Engineer: The target is a bacterial DUF120 domain-containing protein, with this sequence: MERTLPGILVRGHQVASRPSADYPYSTLEKQKPYFKRLGLDLGKYFNGTLNISISPLTYEMSAPEFTFPLVEWTDLHPPETFSFSRCKVRFRERVYEGWVYYPHPETKRNHFQDASLIEVIADEIEGIRYGDALEIVVNLREITVRDG

The starting minibinder is: MSERERREQERRQQEFVNYLREMVENDDGDIDAIMNALEEGQRLLDFVENEEIRDELEEQLYLLYELMKRRAAQ

Predicted starting complex, target first:
């Protein structure tokens, strides 16, 4: 049921920073209360996502554990639908439990989401840097993986 | 979405762009504030349909990213 995928940590949006009086919250930090009210409490995890390229493999969220339609987490743009599936990230000799985080592209201007880029909500991984190799373990009942 | 809702959303998007411009021009922002604003602005780009607002947002994000790099090097 599980498949281990090789990946590279890539720069996407920045890793979450500490709160600041001038701009107090990261995007994920703003979203977490909405997910909690909808039934998924992500409070224990780092307030940023790991952006993992699995290229040339691609993936599809075929049957994710959670899908929250049209969440109105900001007034800057239309609502977003989010799907989540449990996963694990392996880096060196450590395993980190987490969630695949998938913001559906239907309300985006161009309706595009990179099918080789997996965003993961997990605890902070010590010593990892952009460009480092890592592995992600996904549930094949929830996520379809295709060879590119 | 109604025309009124679209105009209101564009107004808020323009206000966000104006905030980034002020942060760039003042060149005195907290590094954490700069990083948080960059992250939200980069995500916002995927949703802005008004081309003039999107072009200005891209410009301010570029300038803010350069500011972040200078602060991170200190």
């Amino acid at each position: 049921m599980e498949r281990t995928l090789p990946g590279i940590l890539v720069r996407g949006h920045q890793v979450a920073s500490r709160p600041s009086a001038d701009y107090p919250y990261s995007t994920l930090e703003k979203q977490k209360p909405y997910f909690k009210r909808l039934g998924l409490d992500l409070g224990k995890y780092f307030n940023g996502t790991l952006n993992i390229s699995i290229s040339p493999l691609t993936y599809e969220m075929s049957a994710p554990e959670f899908t929250f339609p049209l969440v109105e987490w900001t007034d800057l743009h239309p609502p977003e639908t989010f799907s989540f599936s449990r996963c694990k990230v392996r880096f060196r000799e450590r395993v980190y439990e987490g969630w695949v985080y998938y913001p559906h592209p239907e309300t985006k201007r161009n309706h595009f989401q990179d099918a080789s880029l997996i965003e993961v909500i997990a605890d902070e991984i010590e010593g990892i840097r952009y460009g480092d190799a890592l592995e992600i373990v996904v549930n094949l009942r929830e996520i379809t993986v295709r060879d590119g | 979405m109604s025309e009124r809702e679209r105009r209101e959303q564009e107004r808020r998007q323009q206000e966000f762009v104006n905030y980034l411009r002020e942060m760039v021009e003042n060149d005195d922002g907290d590094i954490d504030a700069i990083m948080n604003a960059l992250e939200e602005g980069q995500r916002l780009l995927d949703f802005v349909e008004n081309e003039e607002i999107r072009d200005e947002l891209e410009e301010q994000l570029y300038l803010l990213y350069e500011l972040m790099k200078r602060r991170a090097a200190q």

Analyst: All the structures and binding effects here are computed, not measured.

Engineer: True or false: the binder mutations M35Q, Q42Y and M68Y together strengthen predicted binding.

Analyst: False; it gets weaker. On the binder's second helix, Gln35 gains contact with target Ala16, and Tyr42 reaches target Val15 while keeping His13. Tyr68, on the third helix, makes no lasting contact. The added contacts don't explain the loss.

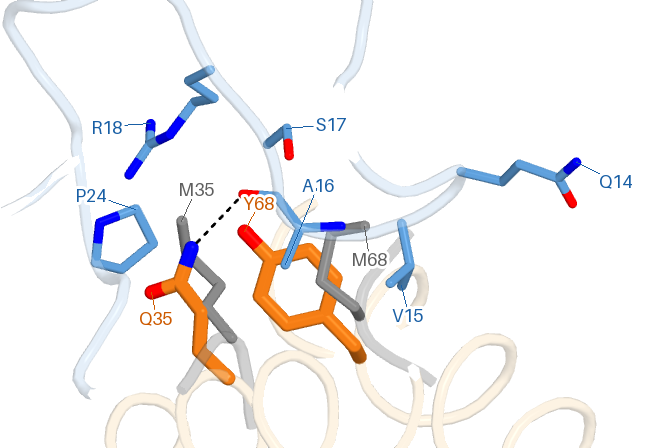
M35Q and M68Y near target Val15, Ala16 and Pro24, with old side chains gray, new ones orange and target residues blue. Only one of the repeated predictions is pictured each time, with dashes for its possible hydrogen bonds; the text counts only contacts that most of the models share.

Engineer: Is the variant with D32N and R43L predicted to be the better binder?

Analyst: No, predicted worse. Asn32 picks up target Arg18, and Leu43 lies against target His13 and Thr27 as arginine did. Leucine gives up charge and hydrogen bonding, which may matter here, but the two mutations can't be separated.

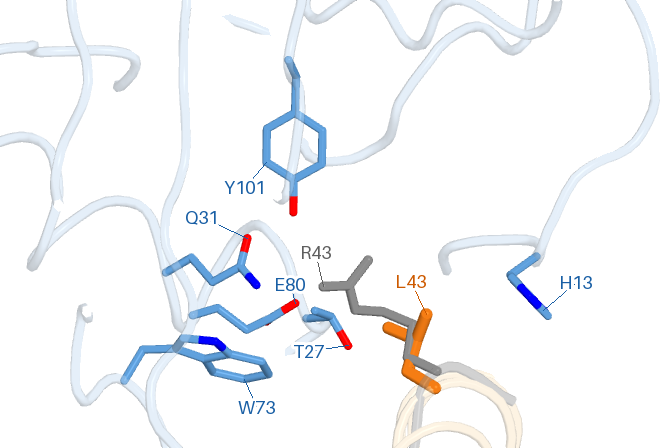
R43L with target His13, Thr27, Trp73 and Glu80.

Engineer: Tag the prediction for D32K with Y65Q: better, worse or tie.

Analyst: Worse. Neither binder position holds a steady contact with the target before or after, so the contacts offer no explanation.

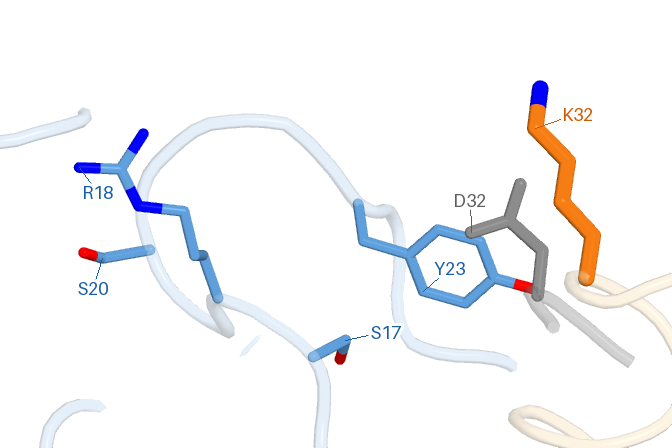
D32K with target Arg18, Ser20 and Tyr23.

Engineer: Determine whether predicted binding rises after D32N and E39A.

Analyst: No, it falls. Binder Glu39 hydrogen-bonds to both the backbone and side chain of target Thr27. Alanine can't, and rests against target Tyr25 and Ser26 as the binder shifts. Losing that polar anchor is a plausible cause, though Asn32, which has no steady contact, may contribute.

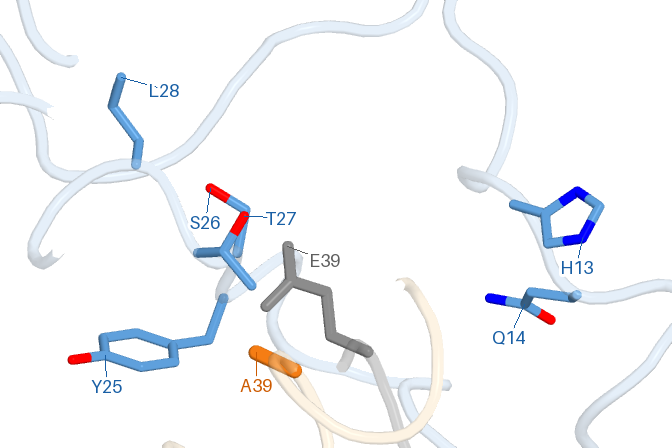
E39A with target Tyr25, Ser26 and Thr27.

Engineer: True or false: Q42H with F47R strengthens binding in the model.

Analyst: False; it gets much weaker. Binder Phe47 sits among target His77, Glu80, Thr107 and Lys108. Arginine gains a salt bridge to Glu80 and a hydrogen bond to Thr107, but brings positive charge close to Lys108. That repulsion and the lost ring may outweigh the gains. His42 also all but loses the contact Gln42 has with target His13.

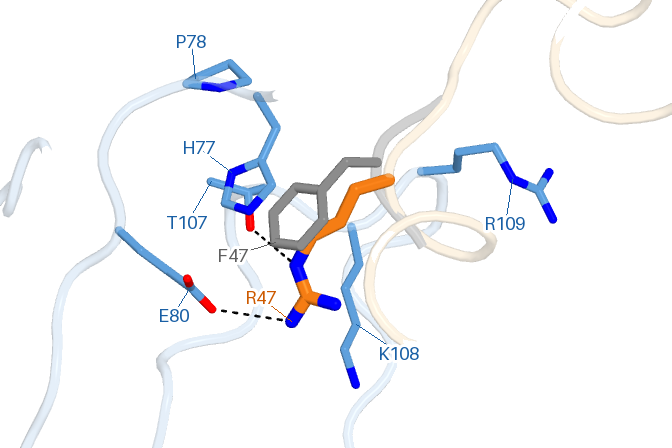
F47R with target His77, Glu80, Thr107 and Lys108.

Engineer: Is the Y19W, D30F and F47Y variant expected to bind better?

Analyst: No, far worse, and the binder can't be placed reliably, so there are no new contacts to read. Of the three original residues, only Phe47 steadily touches the target, but that doesn't make its mutation the cause.

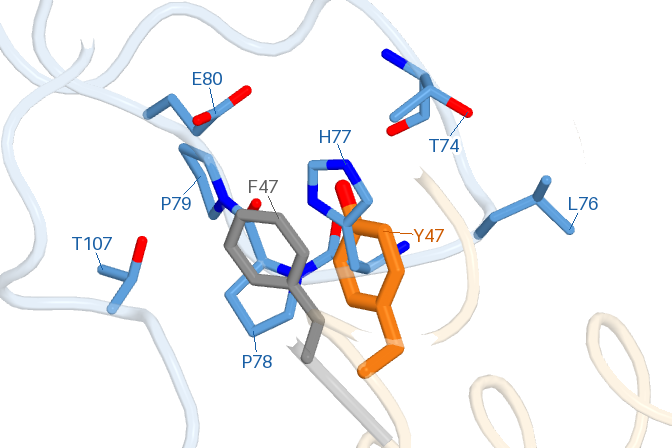
F47Y, overlaid on the earlier design's pose, with target His77, Glu80 and Thr107.

Engineer: How would you tag the prediction for A37V with F47W?

Analyst: A tie, so the starting sequence remains the best design so far. Trp47 keeps phenylalanine's partners and adds target Pro78, and Val37 reaches target Tyr23, while binder Glu49 loses target Arg109. The site around position 47 seems to have room for a larger ring.

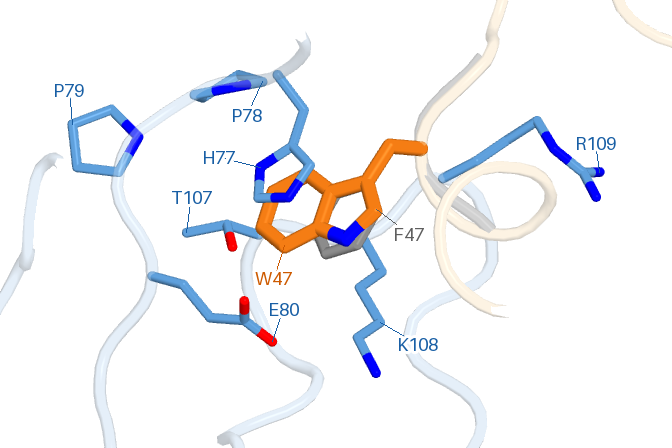
F47W with target His77, Pro78, Glu80 and Lys108.

Engineer: Does predicted binding rise after Q9E, N36D and F47R?

Analyst: No, it falls sharply, leaving no dependable binding position. Two neutral amides become acids: Gln9, which lies on target Leu76 and His77, and Asn36, which lies on target Tyr25. Both variants with Arg47 fare badly, which casts suspicion on it without isolating it.

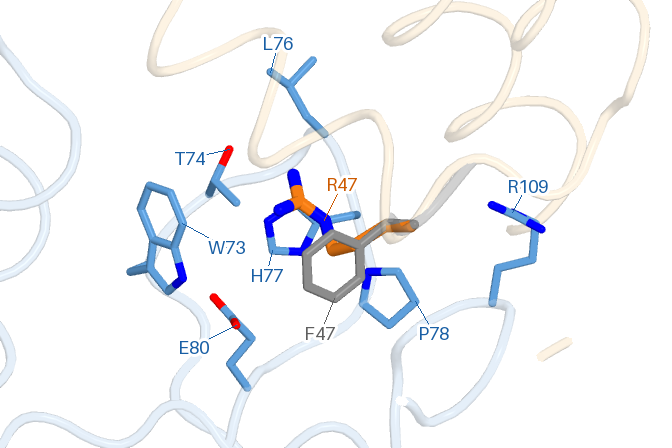
F47R, superimposed on the earlier design's pose, with target His77, Glu80 and Arg109.

Engineer: True or false: E5R with Y19F improves predicted binding.

Analyst: False; it is essentially unchanged, and neither is kept. Both positions are on the binder's first helix and lack steady target contact either way. Binder Gln9 merely trades contact with target Leu76 for a hydrogen bond to the His77 backbone.

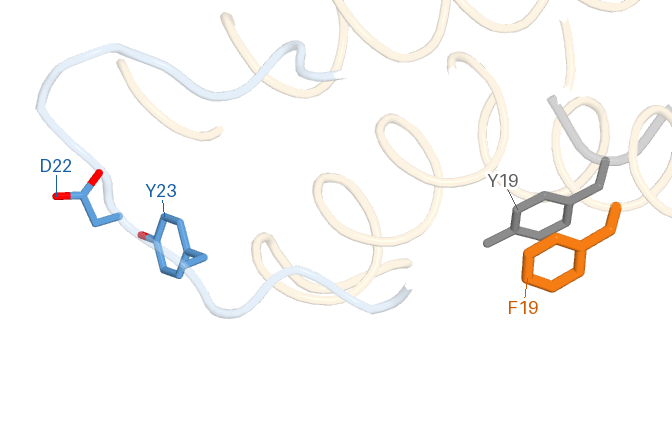
Y19F with target Asp22 and Tyr23.

Engineer: Is the variant carrying L38Q and L44W predicted to bind better?

Analyst: No, much worse, with no trustworthy model of the complex. Binder Leu44 fits against target Leu76 and His77, where tryptophan may be too bulky. Leu38 has no steady target contact, but making it polar could disturb the binder's own packing.

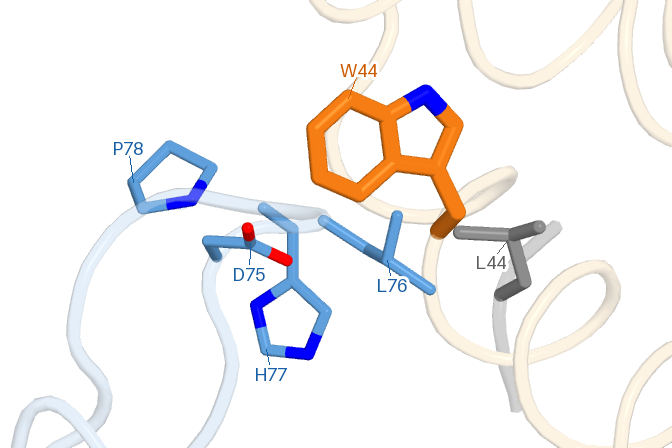
L44W with target Leu76, His77 and Pro78.

Engineer: Better, worse or tie: what is predicted for N36V with Y65Q?

Analyst: Better, and this becomes the best design so far. Where Asn36 touches target Tyr25, Val36 meets Pro24 and Ser26. The binder shifts, and its Glu39 now hydrogen-bonds to target Ser26. A small nonpolar side chain plausibly suits the proline ring. Gln65 makes no steady contact and also appears in a weaker variant, so valine is the likelier contributor, though it isn't tested alone.

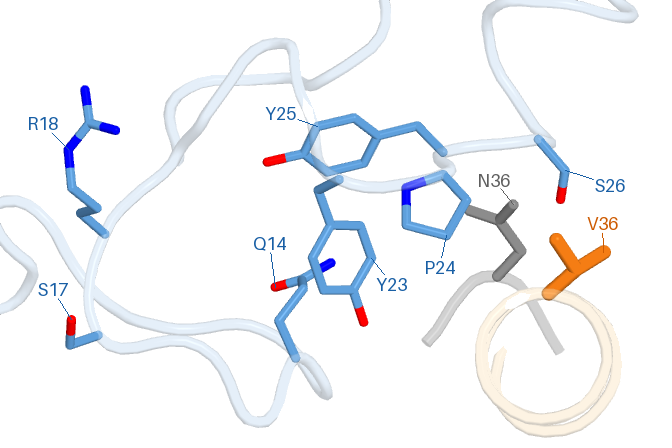
N36V with target Pro24, Tyr25 and Ser26.

Engineer: Determine whether adding E40Q, F47Y and V48W raises predicted binding.

Analyst: Yes, it rises, and all three are carried forward. Tyr47 keeps the ring's contacts and adds a hydrogen bond to target Glu80. In the binder's loop, Val48 only grazes target Arg109, whereas Trp48 hydrogen-bonds to the backbone of target Leu76 and, through its own backbone, to Arg109. Binder Glu51 gains a salt bridge to Arg109 too. These gains may offset Gln40 giving up glutamate's hydrogen bond to target Ser26 and salt bridge to Lys30. Evidently Tyr47 can be accommodated, despite the earlier poor variant containing it.

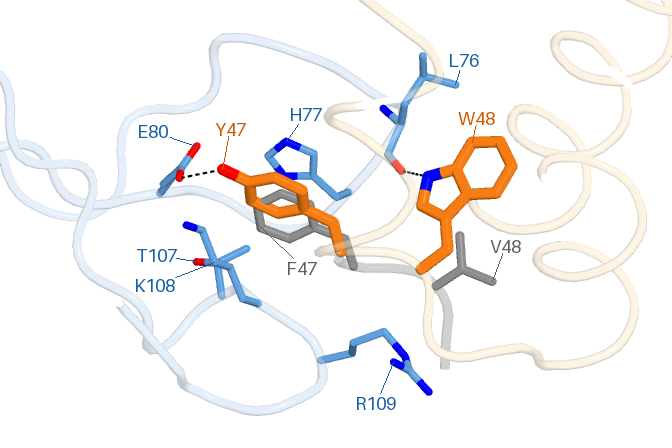
F47Y and V48W with target Leu76, Glu80 and Arg109.

Engineer: True or false: M35Q, L38T and E51D strengthen predicted binding.

Analyst: False; it gets far weaker. In the best design so far, Met35 covers target Val15, Tyr23 and Pro24, and Leu38 also touches Val15. Both polar replacements lose those contacts, and binder Asp32 and Val36 lose Pro24. Asp51 keeps the salt bridge to target Arg109, so the uncovered hydrophobic patch is the likelier cause.

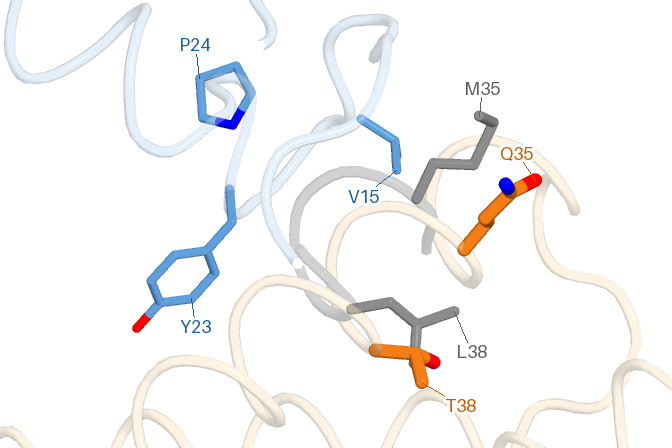
M35Q and L38T with target Val15, Tyr23 and Pro24.

Engineer: Is D32K with R43W predicted to give a better binder?

Analyst: No, a worse one. Trp43 keeps target Thr27, reaches Trp73 and Pro103 and hydrogen-bonds to His77, but loses arginine's contact with His13 and salt bridge to Glu119. Lys32 loses aspartate's contact with target Pro24. Either mutation could be responsible.

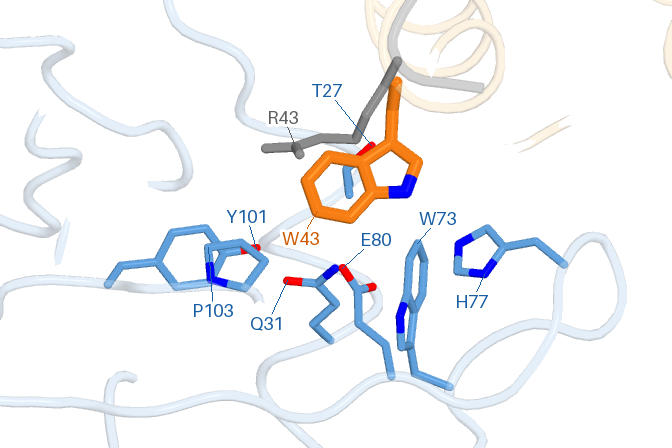
R43W with target Thr27, Trp73, His77 and Pro103.

Engineer: Which tag does the prediction give D32A with L44Q?

Analyst: Worse. Ala32 scarcely reaches target Pro24. Gln44 still touches target Leu76, but a polar amide is probably a poorer partner for it than leucine. Binder Arg43 gains a salt bridge to target Glu80, while Glu51 loses its own to Arg109.

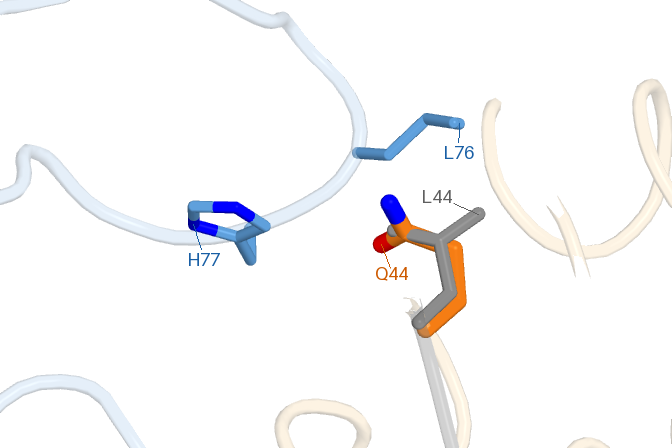
L44Q with target Leu76 and His77.

Engineer: Does computed binding rise after Q9L and Q42M?

Analyst: Yes, it rises, and both are kept. Leu9 gives up glutamine's contact and hydrogen bond with target His77 but stays on Leu76 and Pro78, nonpolar partners that should suit it. Met42 lies against target His13 as glutamine did, and its flexible, nonpolar chain may fit that ring better. Binder Arg12 also gains a hydrogen bond to the backbone of target Asp75, although Glu51 loses its salt bridge. The credit belongs to the pair.

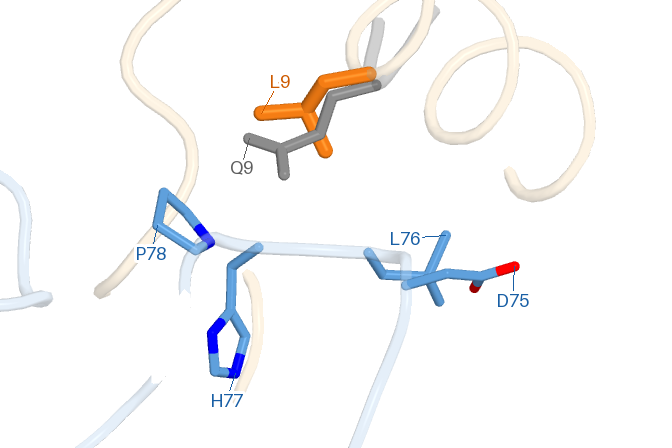
Q9L with target Asp75, Leu76, His77 and Pro78.

Engineer: True or false: E39Q with D46S strengthens predicted binding.

Analyst: False; it gets far weaker, and no reliable arrangement emerges. Binder Glu39 lies against target His13, while Asp46 lies against Lys108 and pairs backbone to backbone with Arg109. Serine could keep that backbone bond in principle, so losing two negative charges, one beside this basic loop, may be the problem.

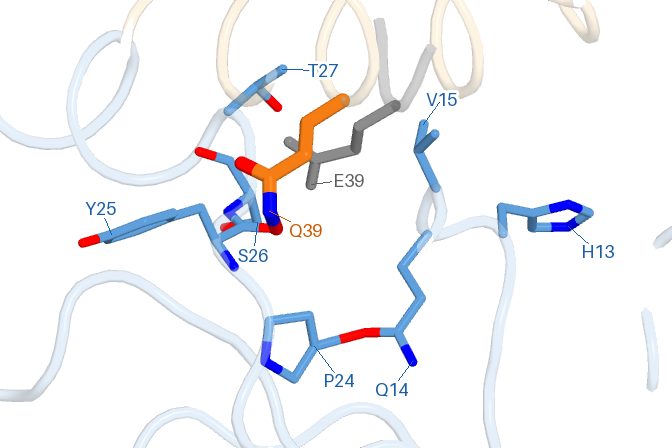
E39Q with target His13, Ser26 and Thr27.

Engineer: Which design is best overall?

Analyst: The one carrying Q9L, N36V, E40Q, Q42M, F47Y, V48W and Y65Q. It is predicted to bind far better than the start, with a confidently modelled interface. Its sequence is: MSERERRELERRQQEFVNYLREMVENDDGDIDAIMVALEQGMRLLDYWENEEIRDELEEQLYLLQELMKRRAAQ

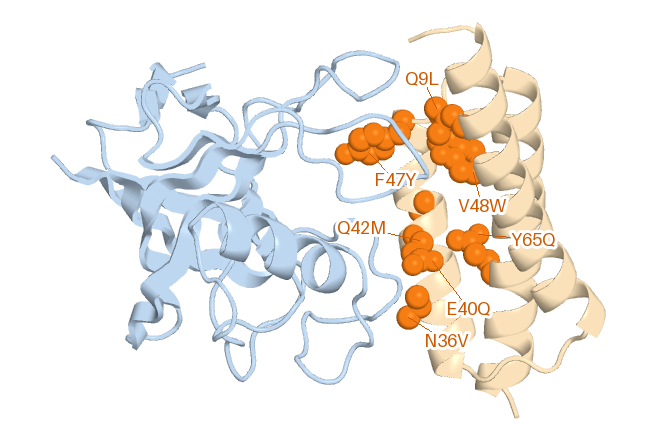
The whole final complex, with the target pale blue, the binder pale orange and side chains that differ from the start as orange spheres.

Engineer: What does this target want from a binder?

Analyst: The predictions favor nonpolar cover on two patches. Binder Met35, Val36 and Leu38 cover the one formed by target Val15, Tyr23 and Pro24. Binder Leu9, Phe16 and Leu44 gather around target Leu76, with Leu9 also on Pro78. Position 47 suits an aromatic ring, with tyrosine adding a hydrogen bond to target Glu80, and Met42 suits target His13.

Around these, they favor polar anchors: binder Arg12 on target Asp75, Gln13 and Trp48 on the Leu76 backbone, Arg43 near His13 and His77, and Asp46 beside Lys108 and Arg109. Binder Asp32 and Glu39 are worth keeping, since every variant replacing either fares worse.

They discourage arginine at 47, polar residues at 35, 38 or 44, and extra bulk at 44. Mutations always come in groups here, so each single-position preference is an inference.